# Fitting a nanobody to an RluA pseudouridine synthase

The surface this nanobody covers is a patch of strands and loops, edged by helices, where aromatic side chains lie among charged ones. It belongs to an RluA family pseudouridine synthase from Thermodesulfobacteriota.

Target sequence: MKGSIILPEILYEDKHILVINKPPGLIIQGAKKDKESLLTILKNFIKKRDNKAGNVFLGIVHRLDKKVSGALVFAKRSKSAKRLFESFQKKEIIKLYLAVVEGVLKGEGIWEDYLLWDSKKRKTVVLKEASKNTKKAITFYFTLYNFKNRTFVLLFPITGRKHQLRAVLFKRGYPIIGDIKYGSKKRILNGKAILLHSLYLSFPHPINKEKLEFWAKVPDYFFFNVKHKEKILRLLKNVHKYLNRIKYEENKNFK

Starting nanobody: EVQLVESGGGLVQPGRSLTLSCAASGFTIGGYLMGWYRQAPGKQRELVAAIHGWVINYADSVKGRFTISRDNAKNSIYLQMNSLRPEDTALYYCARLRQLLFGYEVEVWGQGTQVTVSS

Predicted complex (target, then binder):
């Protein structure tokens, strides 16, 4: 039994939204008794803090996989949930991920794939061409640094398909480290985590429409040592260039 | 024009309190990440406190003694400084910030207000 309740780092909160840095190993909304979901933890926190007698509303507008860490936004009001969900549908959201993959991935580019969810295996299959029940997936990638047959890569999924980044990287021979289901040879944190992190999340505030931007601190277990941590952090200082380029390419090619 | 104007600095005795104010003009502070920095003689500027929405962060050296707050109606932020010590002596700056992966980028600096804590 875990003896403590760990509240995720809160990146932003007001009366309408809550933004957190999700830790690995938590499902967002679960059905099983043996594990506390992220939603339950956050609702209990808000209820106690605000001395609420009734149930606390938290609307889920997007998801991160159980073993994935990083930036995640919840709506605190139903109106905010509707507006945030609409923003996700209208591609008014920018999400940037950092991954560490096995192998030496080089270069940068755009991947177009067709994904099929296998509900029995709980796994996404990547197909080269459209077929019955497939969904198109589009992913920008930018390699940052490689060391000892591992690569740090920035990923911008224009589409948000289930297990998209995990599946498309595995298909190309670059499984995310820790992702046993998608071909990794290593476990991270005893299977609790994969080296995939929602690094950056930007969206219009659901009420006042101001653009909000959030960076989620990268967990220390992503880095091999202090020297390589410092190198990756320096490379990430130029991340605004990737964001500007993604915005340009998205408007030009996929608007 | 975007501006930040600090006020409330001065000379105070150790153990006393002081409140700094920062009035913003040219933008509405509501959703912006705002903070206070200080620069002691011979040292680099350091973050004292930051506020973004309801989220507040303090430097370890001031936690429990300093309180940052925001008043959206007055378009201002404040730094309540209690139990002042000589090592709190510094030039204090209001700032509008942008969060980076590891720390903050200062988008706008105020001019600064001097706080001196001495007998």
């Amino acid at each position: 039994m875990k003896g403590s309740i760990i509240l995720p780092e809160i990146l932003y909160e007001d009366k309408h939204i809550l933004v957190i840095n999700k830790p690995p190993g938590l499902i967002i909304q679960g059905a099983k008794k043996d594990k506390e979901s992220l939603l339950t933890i956050l609702k209990n926190f808000i209820k106690k803090r605000d001395n609420k007698a009734g149930n606390v509303f938290l609307g889920i507008v997007h998801r991160l996989d159980k073993k994935v860490s990083g930036a995640l936004v919840f709506a605190k009001r139903s109106k905010s949930a509707k507006r945030l969900f609409e923003s996700f549908q209208k591609k008014e959201i920018i999400k940037l991920y950092l991954a560490v993959v096995e192998g030496v991935l080089k270069g940068e580019g755009i991947w177009e794939d067709y994904l099929l969810w296998d509900s029995k295996k709980r796994k996404t299959v990547v197909l080269k061409e459209a077929s019955k029940n497939t969904k198109k997936a589009i992913t920008f990638y930018f390699t940052l640094y490689n060391f000892k047959n591992r690569t740090f890569v920035l990923l911008f999924p224009i589409t948000g398909r289930k297990h998209q980044l995990r599946a498309v990287l595995f298909k190309r021979g670059y499984p995310i480290i820790g992702d046993i289901k998608y071909g990794s040879k290593k476990r991270i944190l005893n299977g609790k985590a994969i080296l995939l992190h929602s690094l950056y999340l930007s969206f219009p505030h659901p009420i006042n429409k101001e653009k909000l931007e959030f960076w989620a601190k990268v967990p220390d277990y992503f880095f091999f040592n202090v020297k390589h941590k410092e190198k990756i952090l320096r490379l990430l200082k130029n991340v605004h260039k990737y964001l500007n380029r993604i915005k340009y390419e998205e408007n030009k090619n996929f608007k | 024009e975007v501006q930040l104007v600090e006020s409330g600095g001065g000379l105070v005795q150790p153990g006393r309190s002081l409140t700094l104010s920062c009035a913003a003009s040219g933008f509405t502070i509501g959703g912006y990440l705002m903070g206070w920095y200080r620069q002691a003689p011979g040292k680099q500027r350091e973050l004292v406190a930051a506020i973004h929405g309801w989220v507040i962060n303090y430097a370890d050296s001031v936690k429990g003694r300093f309180t940052i707050s925001r008043d959206n109606a007055k378009n201002s932020i404040y730094l309540q400084m209690n139990s002042l010590r000589p090592e709190d002596t510094a030039l204090y700056y209001c700032a509008r910030l942008r969060q980076l992966l590891f720390g903050y980028e200062v988008e706008v600096w105020g001019q600064g207000t001097q706080v001196t804590v001495s007998s």

Every structure and binding effect described here is predicted by computation, not measured. Residues are numbered sequentially along each chain, without an antibody numbering scheme.

At the start, the binder's CDR2 loop lies along target Ile10 through Lys15, while CDR3 meets the strand carrying target Glu213 and Trp215. Each step makes one or more swaps in the baseline, the best binder so far.

## Step 1

Problem: What happens with Gly53 to Trp, Val55 to Arg and Leu101 to Gln together?

Solution: Predicted binding is greatly reduced. In the baseline, Val55 rests against target Ile10 and Tyr12, and Leu101 against target Leu199 and Trp215. Polar replacements may spoil that packing, and Trp53 may not fit, but the variant cannot be placed reliably.

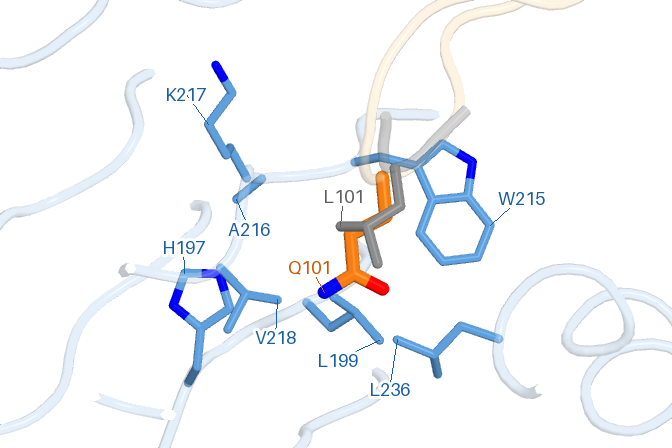
Leu101 to Gln, overlaid on the earlier pose near target Leu199 and Trp215, with the old side chain gray, the new orange and target residues blue. These views use one predicted model apiece and draw its polar contacts as dashes; the description keeps to bonds found in a majority of the models.

## Step 2

Problem: How does Gln99 to Phe fare in CDR3?

Solution: It is expected to hurt badly. Gln99 hydrogen-bonds to the backbone of target Trp215, which a phenyl ring cannot do. The ring may also be too bulky, though no dependable pose confirms this.

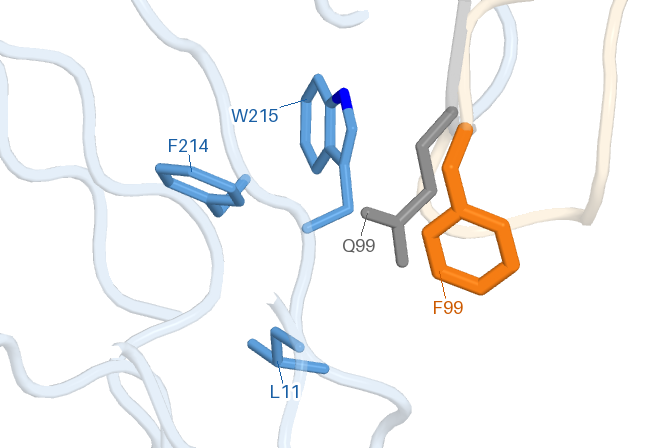
Gln99 to Phe, overlaid on the earlier pose beside target Phe214 and Trp215.

## Step 3

Problem: What about Gln99 to Pro?

Solution: Predicted binding is improved, and Pro99 joins the baseline. It hydrogen-bonds to target Trp215 through its own backbone, while binder Tyr32 and Arg98 gain packing against target Glu210 and Glu213, respectively. Proline restricts backbone motion, so it may hold CDR3 in a suitable shape.

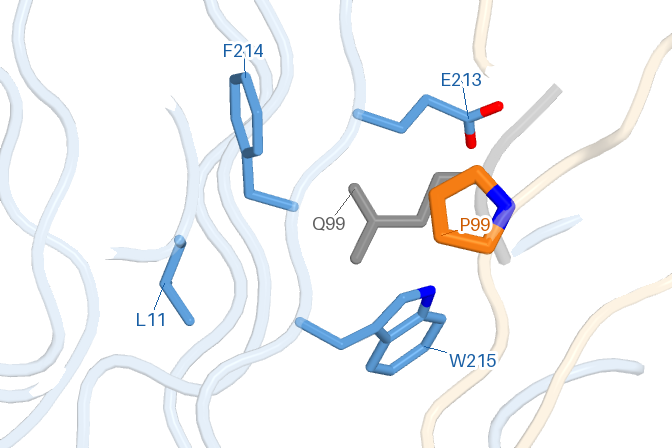
Gln99 to Pro near target Glu213, Phe214 and Trp215.

## Step 4

Problem: What does Gly31 to Thr do in CDR1?

Solution: The predicted effect is positive, and the swap is kept. Glycine only grazes target Asn208, Glu210 and Leu212, whereas threonine sits against target His205 and hydrogen-bonds to Asn208. It probably fills space that glycine leaves empty.

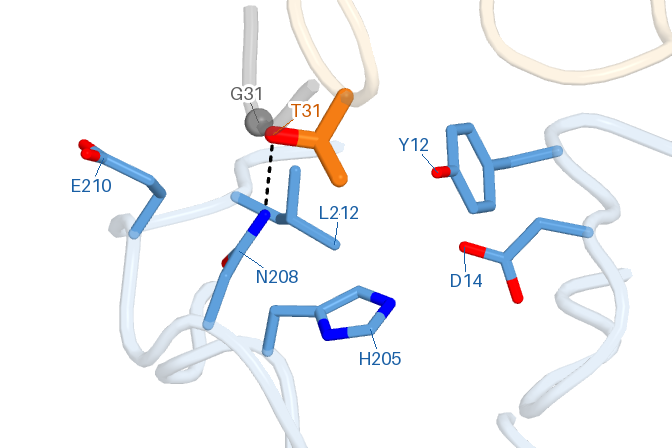
Gly31 to Thr among target His205, Asn208 and Glu210.

## Step 5

Problem: How do Gly53 to Pro, Arg98 to Thr and Phe102 to Trp combine?

Solution: Predicted binding falls sharply. Threonine cannot keep Arg98's salt bridge to target Glu213, proline constrains CDR2, and tryptophan adds bulk where Phe102 meets target Val226 and Lys229. Any could be responsible, and no trustworthy pose emerges.

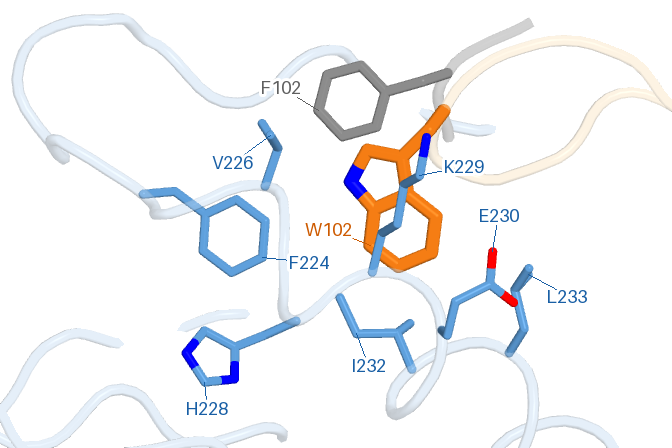
Phe102 to Trp, overlaid on the earlier pose near target Val226 and Lys229.

## Step 6

Problem: What follows from Trp54 to Glu in CDR2?

Solution: The predicted effect is strongly negative. The backbone hydrogen bond to target Glu13 survives, but packing against target Lys15 and Arg49 disappears, as does binder Arg98's packing on target Glu213. Losing a broad ring while placing a negative charge beside Glu13 likely explains the cost.

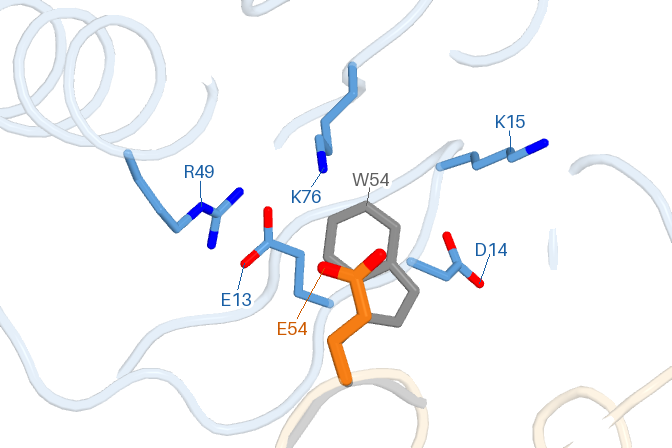
Trp54 to Glu beside target Glu13, Lys15 and Arg49.

## Step 7

Problem: What follows from Phe102 to Glu in CDR3?

Solution: This swap is expected to help and is carried forward. Glutamate keeps the contact with target Val226 and replaces packing against target Lys229 with a salt bridge. A polar tip may suit this partly charged site better than a bare ring.

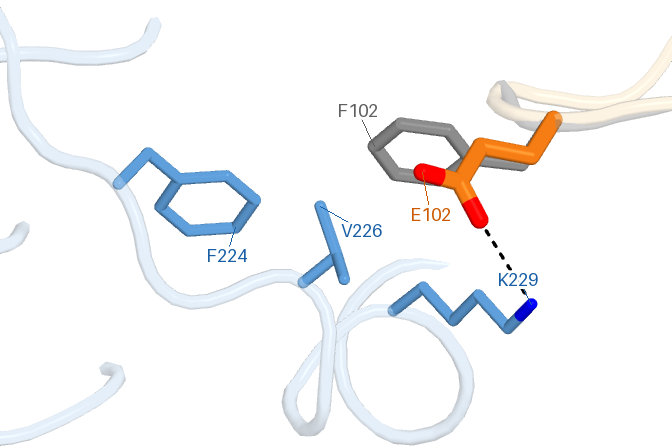
Phe102 to Glu beside target Val226 and Lys229.

## Step 8

Problem: How does Glu102 to Tyr compare?

Solution: Predicted binding is essentially unchanged, so Glu102 stays. Tyrosine still touches target Val226 but loses the salt bridge, while binder Leu101 gains contact with target Leu199. The charge pair appears replaceable.

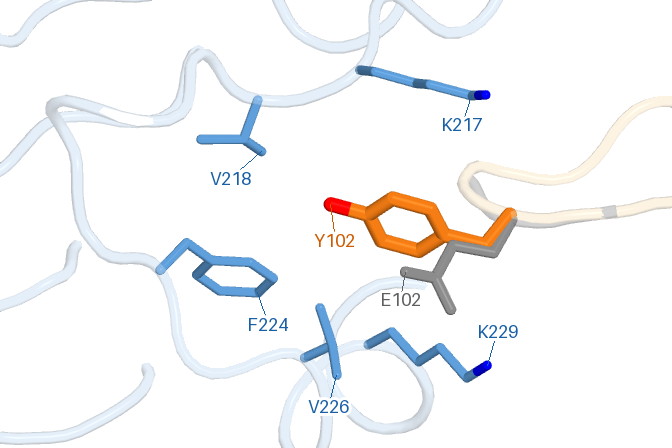
Glu102 to Tyr near target Val226 and Lys229.

## Step 9

Problem: What comes of Gly30 to Glu, Tyr32 to Arg and Ile56 to Pro?

Solution: Predicted binding improves, and all three enter the baseline. In CDR1, Arg32 forms a salt bridge with target Glu210 in place of tyrosine's hydrogen bond and packing, and binder Thr31 gains a hydrogen bond to the same residue. Glu30 only brushes target Tyr12 and Lys15, and position 56 has no lasting contact before or after. Arg32 is a plausible contributor, but its effect is not isolated.

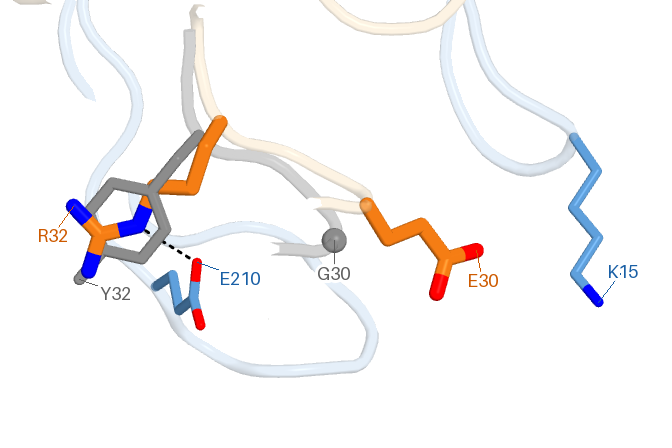
Tyr32 to Arg and Gly30 to Glu, with target Glu210 and Lys15.

## Step 10

Problem: What comes of Thr31 to Met, Trp54 to Glu and Pro99 to Lys?

Solution: Together they are expected to hurt severely. Met31 trades hydrogen bonds for packing, Glu54 again sits near the like-charged target Glu13, and Lys99 loses proline's packing against target Glu213 and Trp215. Given step 6, Glu54 could account for much of the loss.

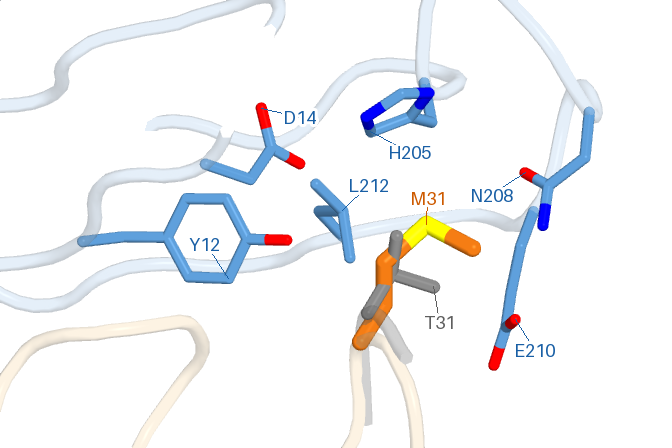
Thr31 to Met among target His205, Asn208, Glu210 and Leu212.

## Step 11

Problem: How do Trp54 to Arg, Val55 to Asn and Pro56 to Lys fare?

Solution: Predicted binding is reduced. Arg54 forms salt bridges with target Glu13 and Asp50, but approaches the positive target Arg49 and loses packing on Asp14 and Lys15. Asn55 exchanges hydrophobic contact for hydrogen bonds to the target backbone, and Lys56 makes no stable contact. The new polar bonds apparently do not repay what is lost.

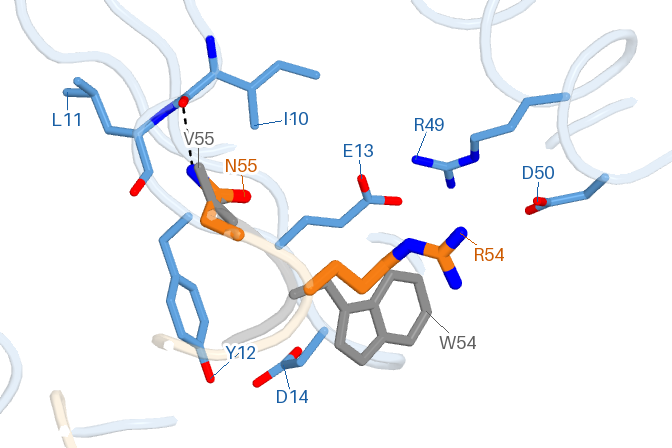
Trp54 to Arg and Val55 to Asn near target Ile10, Glu13, Arg49 and Asp50.

## Step 12

Problem: What does Leu100 to Ile do in CDR3?

Solution: The predicted effect is neutral, and Leu100 remains. Both side chains merely skim target Trp215, so the change in branching probably matters little.

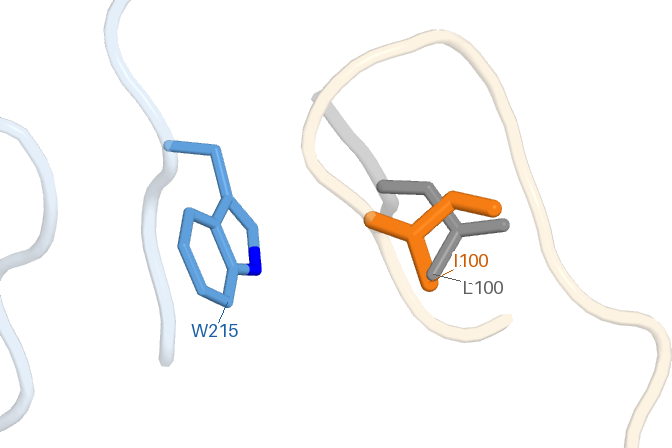
Leu100 to Ile beside target Trp215, with the old binder overlaid on the new pose.

## Step 13

Problem: What happens with Thr31 to Gly, Pro99 to Gln and Glu102 to Phe?

Solution: Predicted binding is greatly reduced. Restoring these starting residues removes Thr31's contacts with target His205, Asn208 and Glu210, Pro99's packing on target Glu213, and the salt bridge to target Lys229. The result agrees with steps 3, 4 and 7.

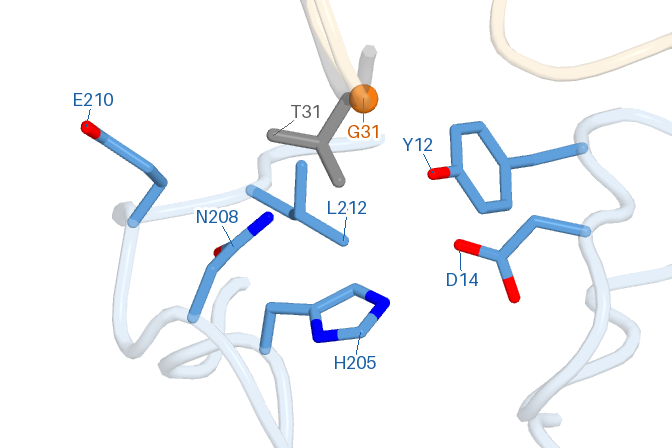
Thr31 to Gly near target Tyr12, His205 and Leu212.

## Step 14

Problem: How does Val55 to Asn behave alone?

Solution: The predicted effect is negative. Valine's packing against target Ile10, Leu11 and Tyr12 gives way to a hydrogen bond with the backbone of target Glu13. This greasy stretch seems to prefer a nonpolar partner.

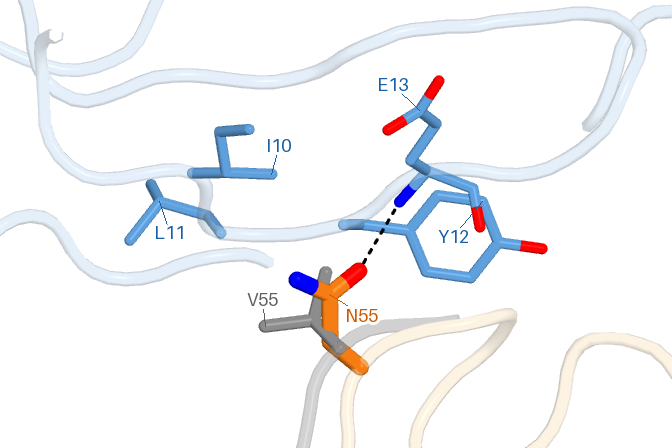
Val55 to Asn along target Ile10, Leu11, Tyr12 and Glu13.

## Step 15

Problem: What about Gly53 to Ala in CDR2?

Solution: It is expected to hurt. Alanine packs against target Tyr12, which glycine hardly reaches, so the contacts do not explain the loss. The loop may need a backbone shape that glycine adopts more easily.

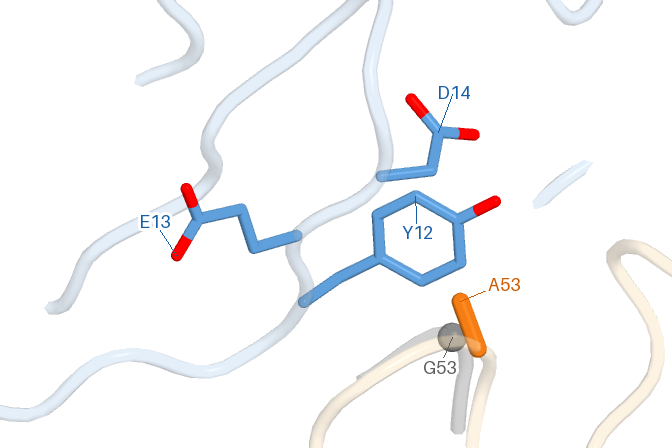
Gly53 to Ala beside target Tyr12 and Glu13.

## Step 16

Problem: How does Thr31 to Ile compare?

Solution: Predicted binding stays about level, and the baseline stands. Isoleucine loses the hydrogen bonds to target Asn208 and Glu210, but packs against both, along with His205 and Leu212. The added packing may offset the loss.

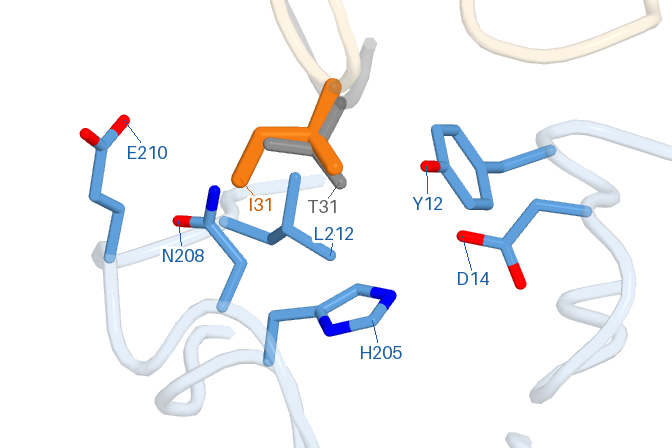
Thr31 to Ile among target His205, Asn208, Glu210 and Leu212.

## Step 17

Problem: What does Thr31 to Val do?

Solution: Predicted binding is about the same, so Thr31 stays. Valine, shaped like threonine but without its hydroxyl, touches the same target residues as isoleucine. Filling this site seems to matter more than hydrogen bonding.

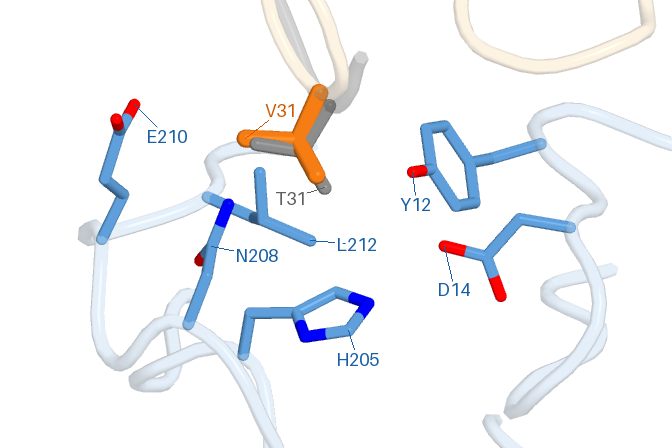
Thr31 to Val among target His205, Asn208, Glu210 and Leu212.

## What this target wants

The best design is the one from step 9, with predicted binding far better than the start. It carries Gly30 to Glu, Gly31 to Thr, Tyr32 to Arg, Ile56 to Pro, Gln99 to Pro and Phe102 to Glu, and its interface is modelled with confidence.

Final nanobody: EVQLVESGGGLVQPGRSLTLSCAASGFTIETRLMGWYRQAPGKQRELVAAIHGWVPNYADSVKGRFTISRDNAKNSIYLQMNSLRPEDTALYYCARLRPLLEGYEVEVWGQGTQVTVSS

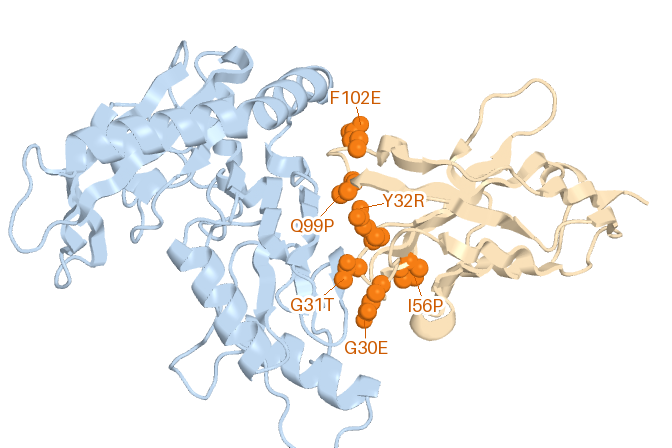
The final complex, with the target pale blue, the binder pale orange and side chains that differ from the start as orange spheres.

In CDR1, the predictions favor a branched side chain at position 31 (Thr, Val or Ile) against target His205. Arg32 pairs with target Glu210, though it is tested only alongside other swaps.

In CDR2, they favor glycine at 53, tryptophan at 54 across target Glu13 to Lys15, and nonpolar valine at 55 on target Ile10 to Tyr12. Binder His52, never varied, rests on target Tyr12 and Phe214.

In CDR3, they favor proline at 99 against target Trp215, and glutamate or tyrosine at 102 by target Val226. The best design also retains Arg98 against target Glu213 and Leu101 on Trp215, neither tested alone.

The predictions argue against an acid at 54, phenylalanine at 99, even a small side chain at 53, and trading CDR2's packing for polar bonds.